# Shaping an antibody Fv against a DUF3006 protein

A leucine near the end of a C-terminal helix lies among side chains from both chains of the starting antibody Fv. It belongs to the target, a DUF3006 domain-containing protein from Bacillales, whose site also takes in charged strands and loops. All structures and outcomes here are computed, with nothing measured.

Target: MNSNKYTLDRFEDGKAVFLSKEDESKQVLLDDKIVSDLSEGDIVKLHVDPEGKWAVQCKLEDETAERKKEVNDLIEKLKNK

Starting Fv: VH: EVQLVESGGGLVQPGGSLRLSCAASGFNFSDYAISWVRQAPGKGLEWVASIIIPVNYTDYADSVKGRFTISADTSKNTAYLQMNSLRAEDTAVYYCARMSLSFLRADLWGQGTLVTVSS VL: DIQMTQSPSSLSASVGDRVTITCRASQDIDSYLAWYQQKPGKAPKLLIYSASRLYSGVPSRFSGSGSGTDFTLTISSLQPEDFATYYCQQLYNSSGTFGQGTKVEIK

Modelled complex:
């Protein structure tokens, strides 16, 4: 079935930019005020609502937590010159 | 809007001091690293100093070690570069850049502030 | 410190040409390399990160490749707006060192 998993790539110009985990050439832009509780690197499911607009379906807490561990490992790597 | 704004540049004599500021807006400063990168007139980009804010880890280029200090004040969403014992070779445009720790890239840059060290 | 060596230092090319710029690291940096474009009087702009990942909003004519010590930025069909200086940066460690830059001039 189609994957609707996205990673929050960044905030820019009042938008949150989400990139598809399956195909990073696919992006979705949401107003950053709508997703102010999200942070860069968070993994979410997006969907198209009944009005035809993209929206956050849910935050994938387990995958986001695993990604956070990976980021902590990267931080430790940066410190090891 | 998401941005970085440098300030504090100017003309200073050799041996003098300046403090540069890098004010961040539109994002949570505490989850990133901030780098100072300078560019002398007509020259390339030179990394100067970095602070990995979540762990308060700092690093410096050998050319500035002992003279420059990078710091961050998360309550003011601002990073600083204290520059002491300035030399003519420190003359440059100083940029601050946000480094994403999630993706390891410098994806947001300020406009730069000019520091001129001259007699 | 990790040294980053770019080549060539400068090049001239015509609109529509394929342009290749290389960056060599003094040690294995895995894929922790970014490419930037800088135009005169402006701050650098991110093009490529993690050696080969296109930053969103960057034209698809830009691509990056390589891992370990040897990296390449390719512009598949040079456009007039691509006249700029290009830099690589290692992000393997906190020192974040840059290559010396490659100036691309349009004939």
């Amino acid at each position: 079935m189609n994957s609707n998993k996205y990673t929050l790539d960044r905030f820019e110009d009042g938008k949150a930019v989400f990139l598809s985990k399956e195909d990073e050439s696919k992006q979705v832009l949401l107003d950053d005020k709508i997703v102010s509780d999200l942070s860069e690197g968070d993994i979410v499911k997006l969907h198209v609502d009944p009005e035809g607009k993209w929206a956050v379906q849910c935050k994938l807490e387990d995958e986001t937590a695993e990604r956070k561990k990976e980021v902590n490992d990267l931080i430790e790597k940066l410190k090891n010159k | 809007e998401v941005q970085l704004v440098e300030s504090g540049g100017g003309l200073v004599q050799p041996g003098g001091s300046l403090r540069l500021s890098c004010a961040a807006s539109g994002f949570n400063f505490s989850d990133y690293a901030i780098s100072w990168v300078r560019q002398a007139p007509g020259k390339g980009l030179e990394w100067v100093a970095s602070i990995i804010i979540p762990v308060n880890y700092t690093d410096y280029a050998d050319s500035v070690k002992g003279r420059f200090t990078i710091s961050a004040d998360t309550s003011k969403n601002t990073a600083y570069l204290q520059m002491n014992s300035l030399r003519a070779e420190d003359t440059a445009v100083y940029y601050c850049a946000r480094m994403s720790l999630s993706f390891l890239r410098a994806d947001l840059w300020g406009q730069g502030t000019l520091v001129t060290v001259s007699s | 410190d990790i040294q980053m060596t770019q080549s060539p230092s400068s090049l001239s090319a015509s609109v529509g040409d394929r342009v290749t710029i290389t960056c060599r690291a003094s040690q294995d940096i895995d894929s922790y390399l970014a490419w930037y474009q800088q135009k005169p009087g402006k701050a650098p702009k991110l093009l490529i990160y993690s050696a080969s990942r296109l930053y969103s909003g960057v034209p698809s004519r830009f691509s990056g490749s390589g891992s370990g010590t040897d990296f390449t930025l390719t512009i598949s069909s040079l456009q007039p707006e691509d006249f700029a200086t290009y830099y690589c940066q290692q992000l393997y460690n906190s020192s974040g060192t840059f290559g010396q830059g490659t100036k691309v001039e349009i004939k």

Numbering is sequential along each chain. Antibody residues are marked heavy or light; the others are the target's. Each variant is compared with the parent sequence, the best design so far.

## 1. Heavy Ser102 to Tyr

This CDR-H3 mutation comes out behind in the prediction. The tyrosine lies against Gly41 and Val71, but the position's backbone hydrogen bond to Arg67 disappears. A bulky ring may displace the loop, and serine stays.

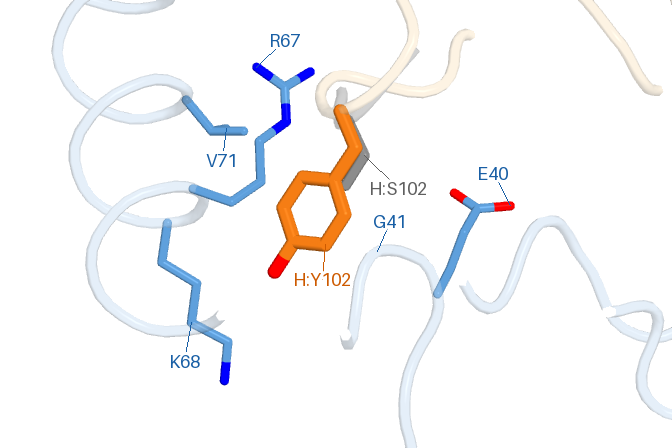
Heavy Ser102 to Tyr near Gly41, Arg67 and Val71, with the old side chain gray, the new orange and target residues blue. Dashes in these pictures mark polar contacts in a single prediction; the text counts only contacts that most of the models share.

## 2. Light Asn93 to Gln

Lengthening this CDR-L3 amide leaves the prediction about level. Asparagine rests against Lys81, whereas glutamine only grazes it, and light Ser95 loses its hydrogen bond to that lysine. Small gains elsewhere may compensate. The parent sequence stands.

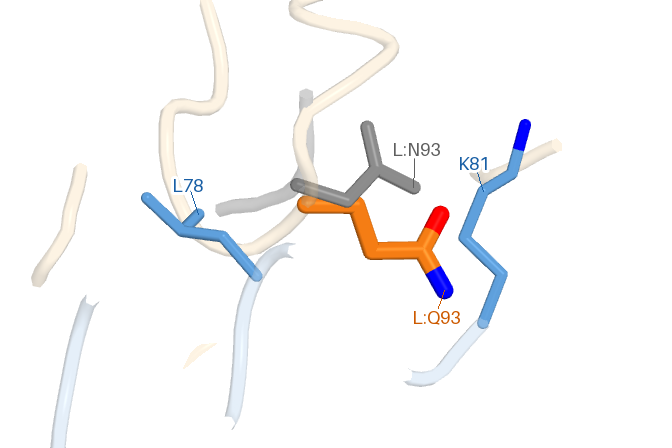
Light Asn93 to Gln beside Leu78 and Lys81.

## 3. Heavy Phe103 to Leu, light Tyr32 to Gln

The pair comes out far behind, with no reliable pose predicted. In the parent sequence, the CDR-H3 phenylalanine lies against Asp9 and Glu40, and the CDR-L1 tyrosine against Leu74 and Lys77. Removing both rings probably costs too much surface, though their shares cannot be separated.

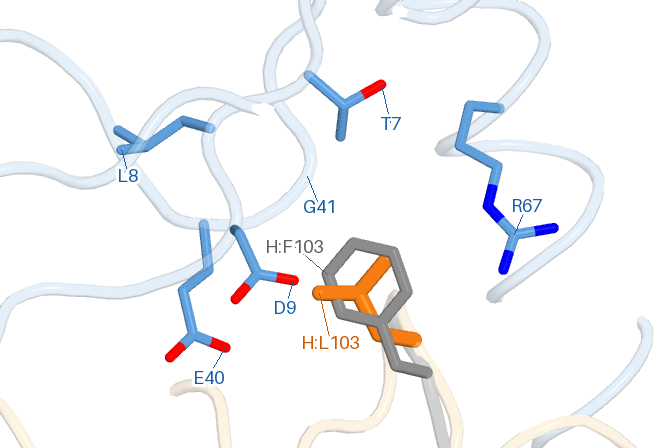
Heavy Phe103 to Leu near Asp9, Glu40 and Arg67.

## 4. Light Tyr32 to Ile

This single mutation falls behind in the prediction. Isoleucine makes no lasting target contact, and light Tyr92 loses its backbone hydrogen bond to Lys77. Hydrophobicity alone seems insufficient: tyrosine has the reach to cover Leu74 and Lys77, and it is retained.

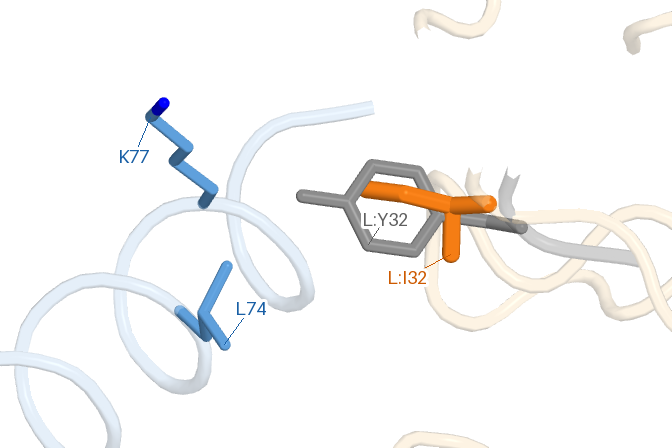
Light Tyr32 to Ile beside Leu74 and Lys77.

## 5. Heavy Leu104 to Thr, light Ser94 to Lys

Together these land far behind, and the complex cannot be modelled with confidence. Heavy Leu104 normally covers Leu74 and Leu78, while light Ser94 hydrogen-bonds to Leu78, backbone to backbone. Threonine offers less nonpolar surface, and lysine brings positive charge toward a lysine-rich helix end. Either could be responsible.

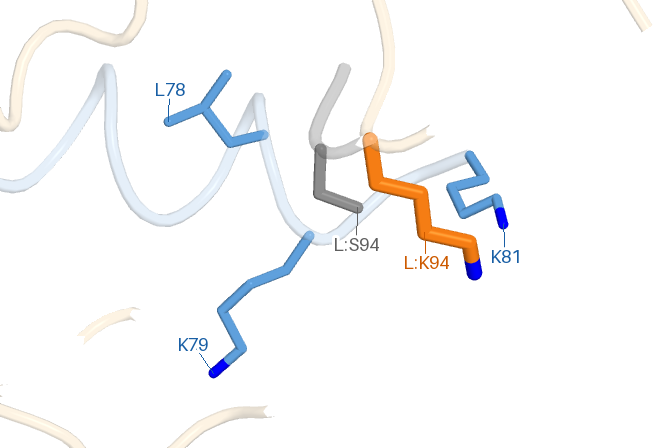
Light Ser94 to Lys near Leu78, Lys79 and Lys81, with the variant laid onto the earlier pose.

## 6. Heavy Arg98 to Lys, heavy Phe103 to Ile

The prediction puts this CDR-H3 variant behind. Lysine forms a salt bridge with Glu40, which arginine only brushes, but isoleucine gives up the ring's packing against Asp9 and Glu40. Both replacements of heavy Phe103 thus appear in losing pairs, suggesting, without isolating, a need for the aromatic.

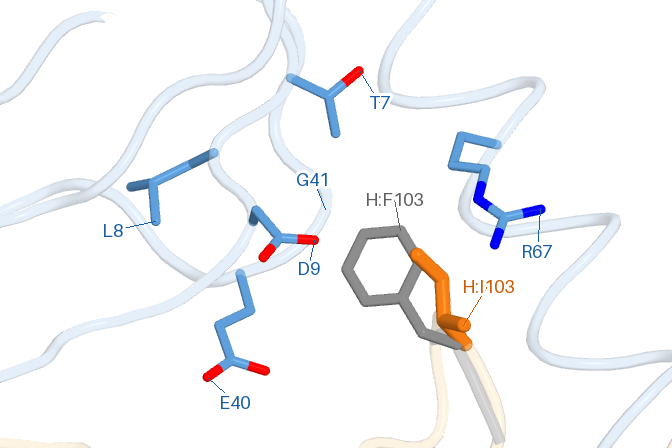
Heavy Phe103 to Ile near Asp9, Glu40 and Arg67.

## 7. Heavy Tyr32 to Trp, light Tyr55 to Asp

This variant comes out ahead in the prediction and becomes the parent sequence. In CDR-H1, tyrosine's hydrogen bond and packing with Glu40 give way to tryptophan lying against Arg10, a natural partner for a broad aromatic ring. The CDR-L2 tyrosine had held that arginine, but its aspartate replacement makes no stable contact. The heavy N-terminus also gains contacts with Glu12 and Asp13. The benefit may come from this rearrangement, and neither mutation can claim it alone.

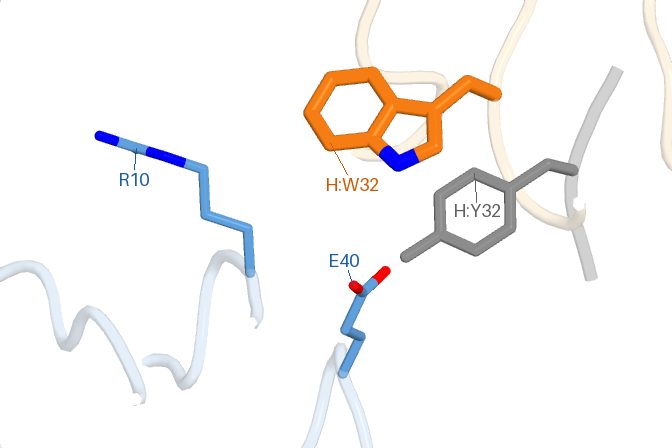
Heavy Tyr32 to Trp with Arg10 and Glu40.

## 8. Heavy Leu101 to Ala

Trimming this CDR-H3 side chain drops the variant far behind, leaving no dependable predicted pose. Leucine packs against Ile75 on the helix, which a methyl group probably cannot reach. That points to a hydrophobic anchor, and leucine stays.

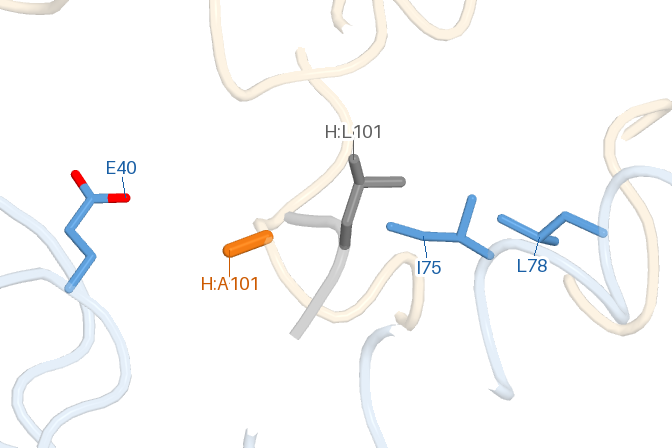
Heavy Leu101 to Ala near Ile75 and Leu78, with the variant laid onto the earlier pose.

## 9. Heavy Tyr57 to Trp, light Leu54 to Phe

The pair is neither ahead nor behind, and is not kept. In CDR-H2, tryptophan preserves tyrosine's packing on Lys79 but loses the hydrogen bond to its backbone. In CDR-L2, phenylalanine skims Ser25 just as leucine does. The added bulk finds no new partner.

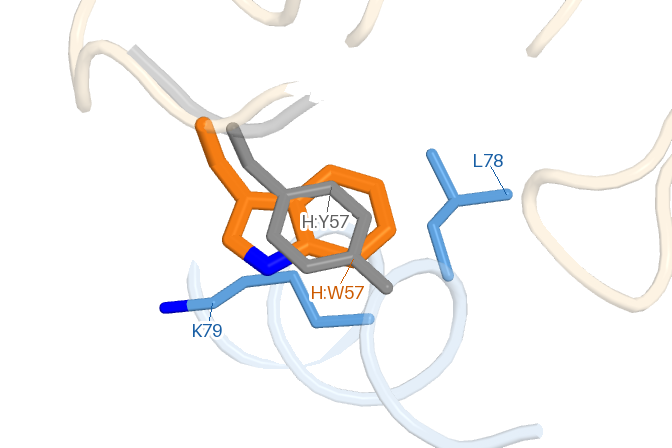
Heavy Tyr57 to Trp beside Leu78 and Lys79.

## 10. Light Arg53 to Thr

Here the variant moves ahead in the prediction, and the mutation is carried forward. A CDR-L2 salt bridge with Glu24 becomes simple packing, and heavy Leu104 slips off Leu74. These contacts do not explain the gain, although exposed salt bridges often contribute little because water competes for both charges.

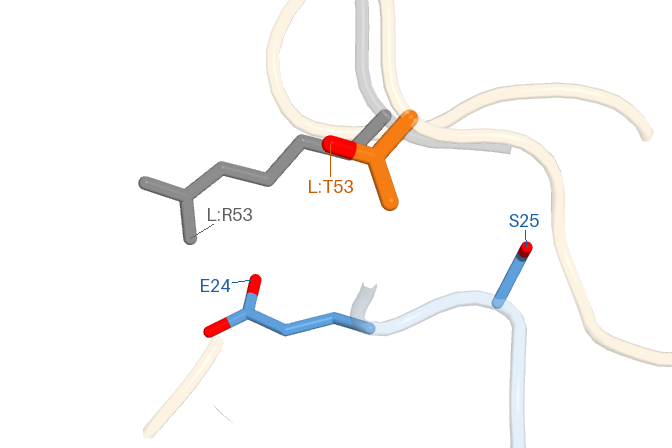
Light Arg53 to Thr beside Glu24 and Ser25.

## 11. Heavy Arg105 to Glu, heavy Asp107 to Glu

These CDR-H3 mutations come out far behind, without a trustworthy pose. Heavy Arg105 forms a salt bridge with Asp9 despite nearby Arg10, while heavy Asp107 hardly reaches Arg10. Setting an acid against Asp9 is a plausible cause, but the second mutation may contribute.

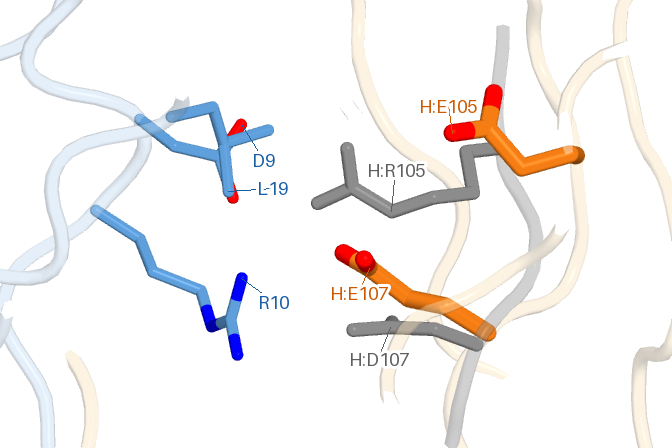
Heavy Arg105 to Glu and Asp107 to Glu near Asp9 and Arg10, with the variant laid onto the earlier pose.

## 12. Heavy Gly26 to Ser, heavy Ala106 to Thr

The prediction places this pair ahead, making it the new parent sequence. Serine keeps the CDR-H1 glycine's backbone hydrogen bond with Asp13 and adds packing against it. Heavy position 106 makes no persistent target contact either way, yet could shape CDR-H3, so the credit remains undivided.

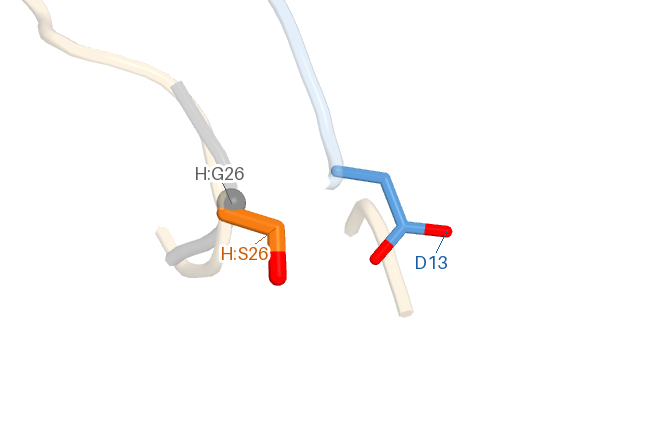
Heavy Gly26 to Ser beside Asp13.

## 13. Heavy Ser100 to Pro, heavy Arg105 to Lys

This combination falls far behind, and no convincing pose emerges. Serine only grazes Asp9, but proline could distort the CDR-H3 backbone. Lysine keeps the charge while lacking the forked guanidinium with which arginine meets Asp9. Either change may be at fault.

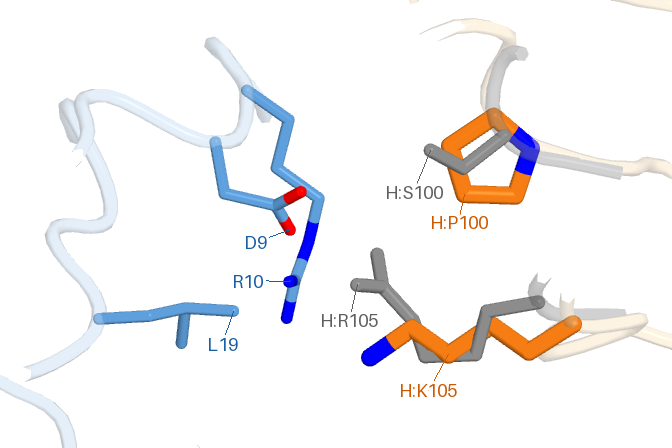
Heavy Ser100 to Pro and Arg105 to Lys near Asp9 and Arg10, with the variant laid onto the earlier pose.

## 14. Heavy Ser26 to Lys, light Asp55 to Asn

The variant comes out roughly even, so the parent sequence remains. Lysine preserves serine's contacts with Asp13 and adds a salt bridge, while asparagine, like aspartate, stays out of steady contact. The extra charge pair brings no evident net gain.

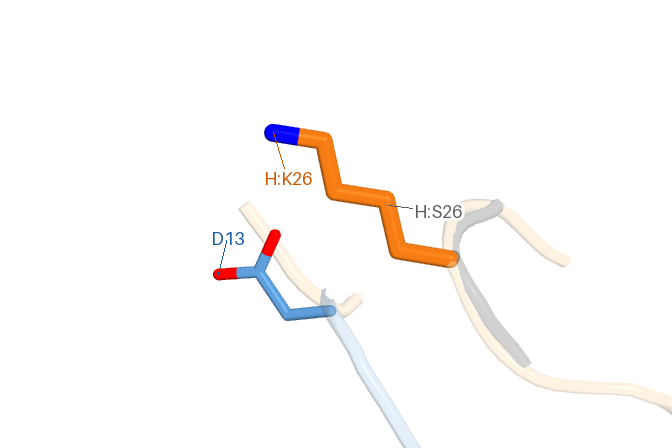
Heavy Ser26 to Lys beside Asp13.

## 15. Heavy Phe27 to Leu

This CDR-H1 mutation comes out far behind in the prediction. Phenylalanine lies against Glu12, but leucine holds no target contact. Heavy Ser26 also loses Asp13 and heavy Val2 loses Glu12, suggesting that the ring positions this whole corner.

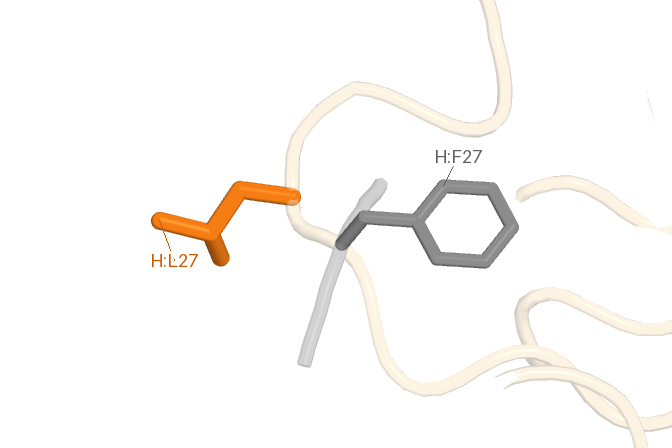
Heavy Phe27 to Leu, with the old binder laid onto the new pose and no target residue close enough to draw.

## What the predictions favor

The best design is variant 12, far ahead of the start and with a confidently predicted interface. It carries heavy Ser26, Trp32 and Thr106, and light Thr53 and Asp55.

Its sequence: VH: EVQLVESGGGLVQPGGSLRLSCAASSFNFSDWAISWVRQAPGKGLEWVASIIIPVNYTDYADSVKGRFTISADTSKNTAYLQMNSLRAEDTAVYYCARMSLSFLRTDLWGQGTLVTVSS VL: DIQMTQSPSSLSASVGDRVTITCRASQDIDSYLAWYQQKPGKAPKLLIYSASTLDSGVPSRFSGSGSGTDFTLTISSLQPEDFATYYCQQLYNSSGTFGQGTKVEIK

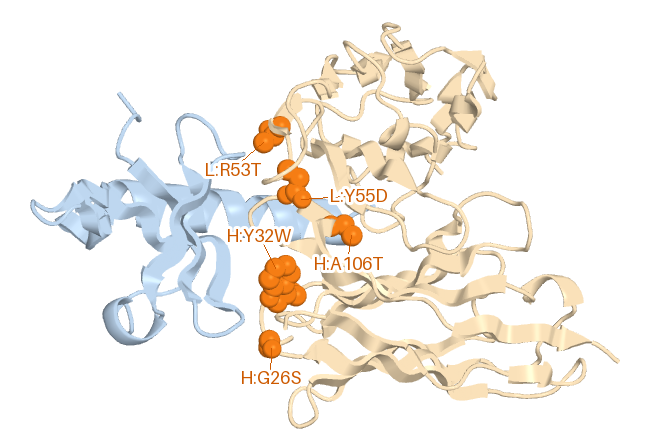
The final complex, with the target pale blue, the binder pale orange and side chains that differ from the start as orange spheres.

Along the helix, the predictions favor leucine at heavy 101 against Ile75, tyrosine at light 32 over Leu74 and Lys77, and small serine at heavy 102 beside Arg67. Along the strands, they favor phenylalanine at heavy 27 against Glu12, and threonine over arginine at light 53 near Glu24.

Paired mutations lend weaker support to heavy Leu104 on Leu74 and Leu78, heavy Phe103 and Arg105 at Asp9, heavy Trp32 on Arg10 and heavy Ser26 at Asp13. Avoid shrinking the hydrophobic and aromatic anchors, crowding heavy 102 or facing Asp9 with an acid, and do not assume that another salt bridge will raise predicted affinity.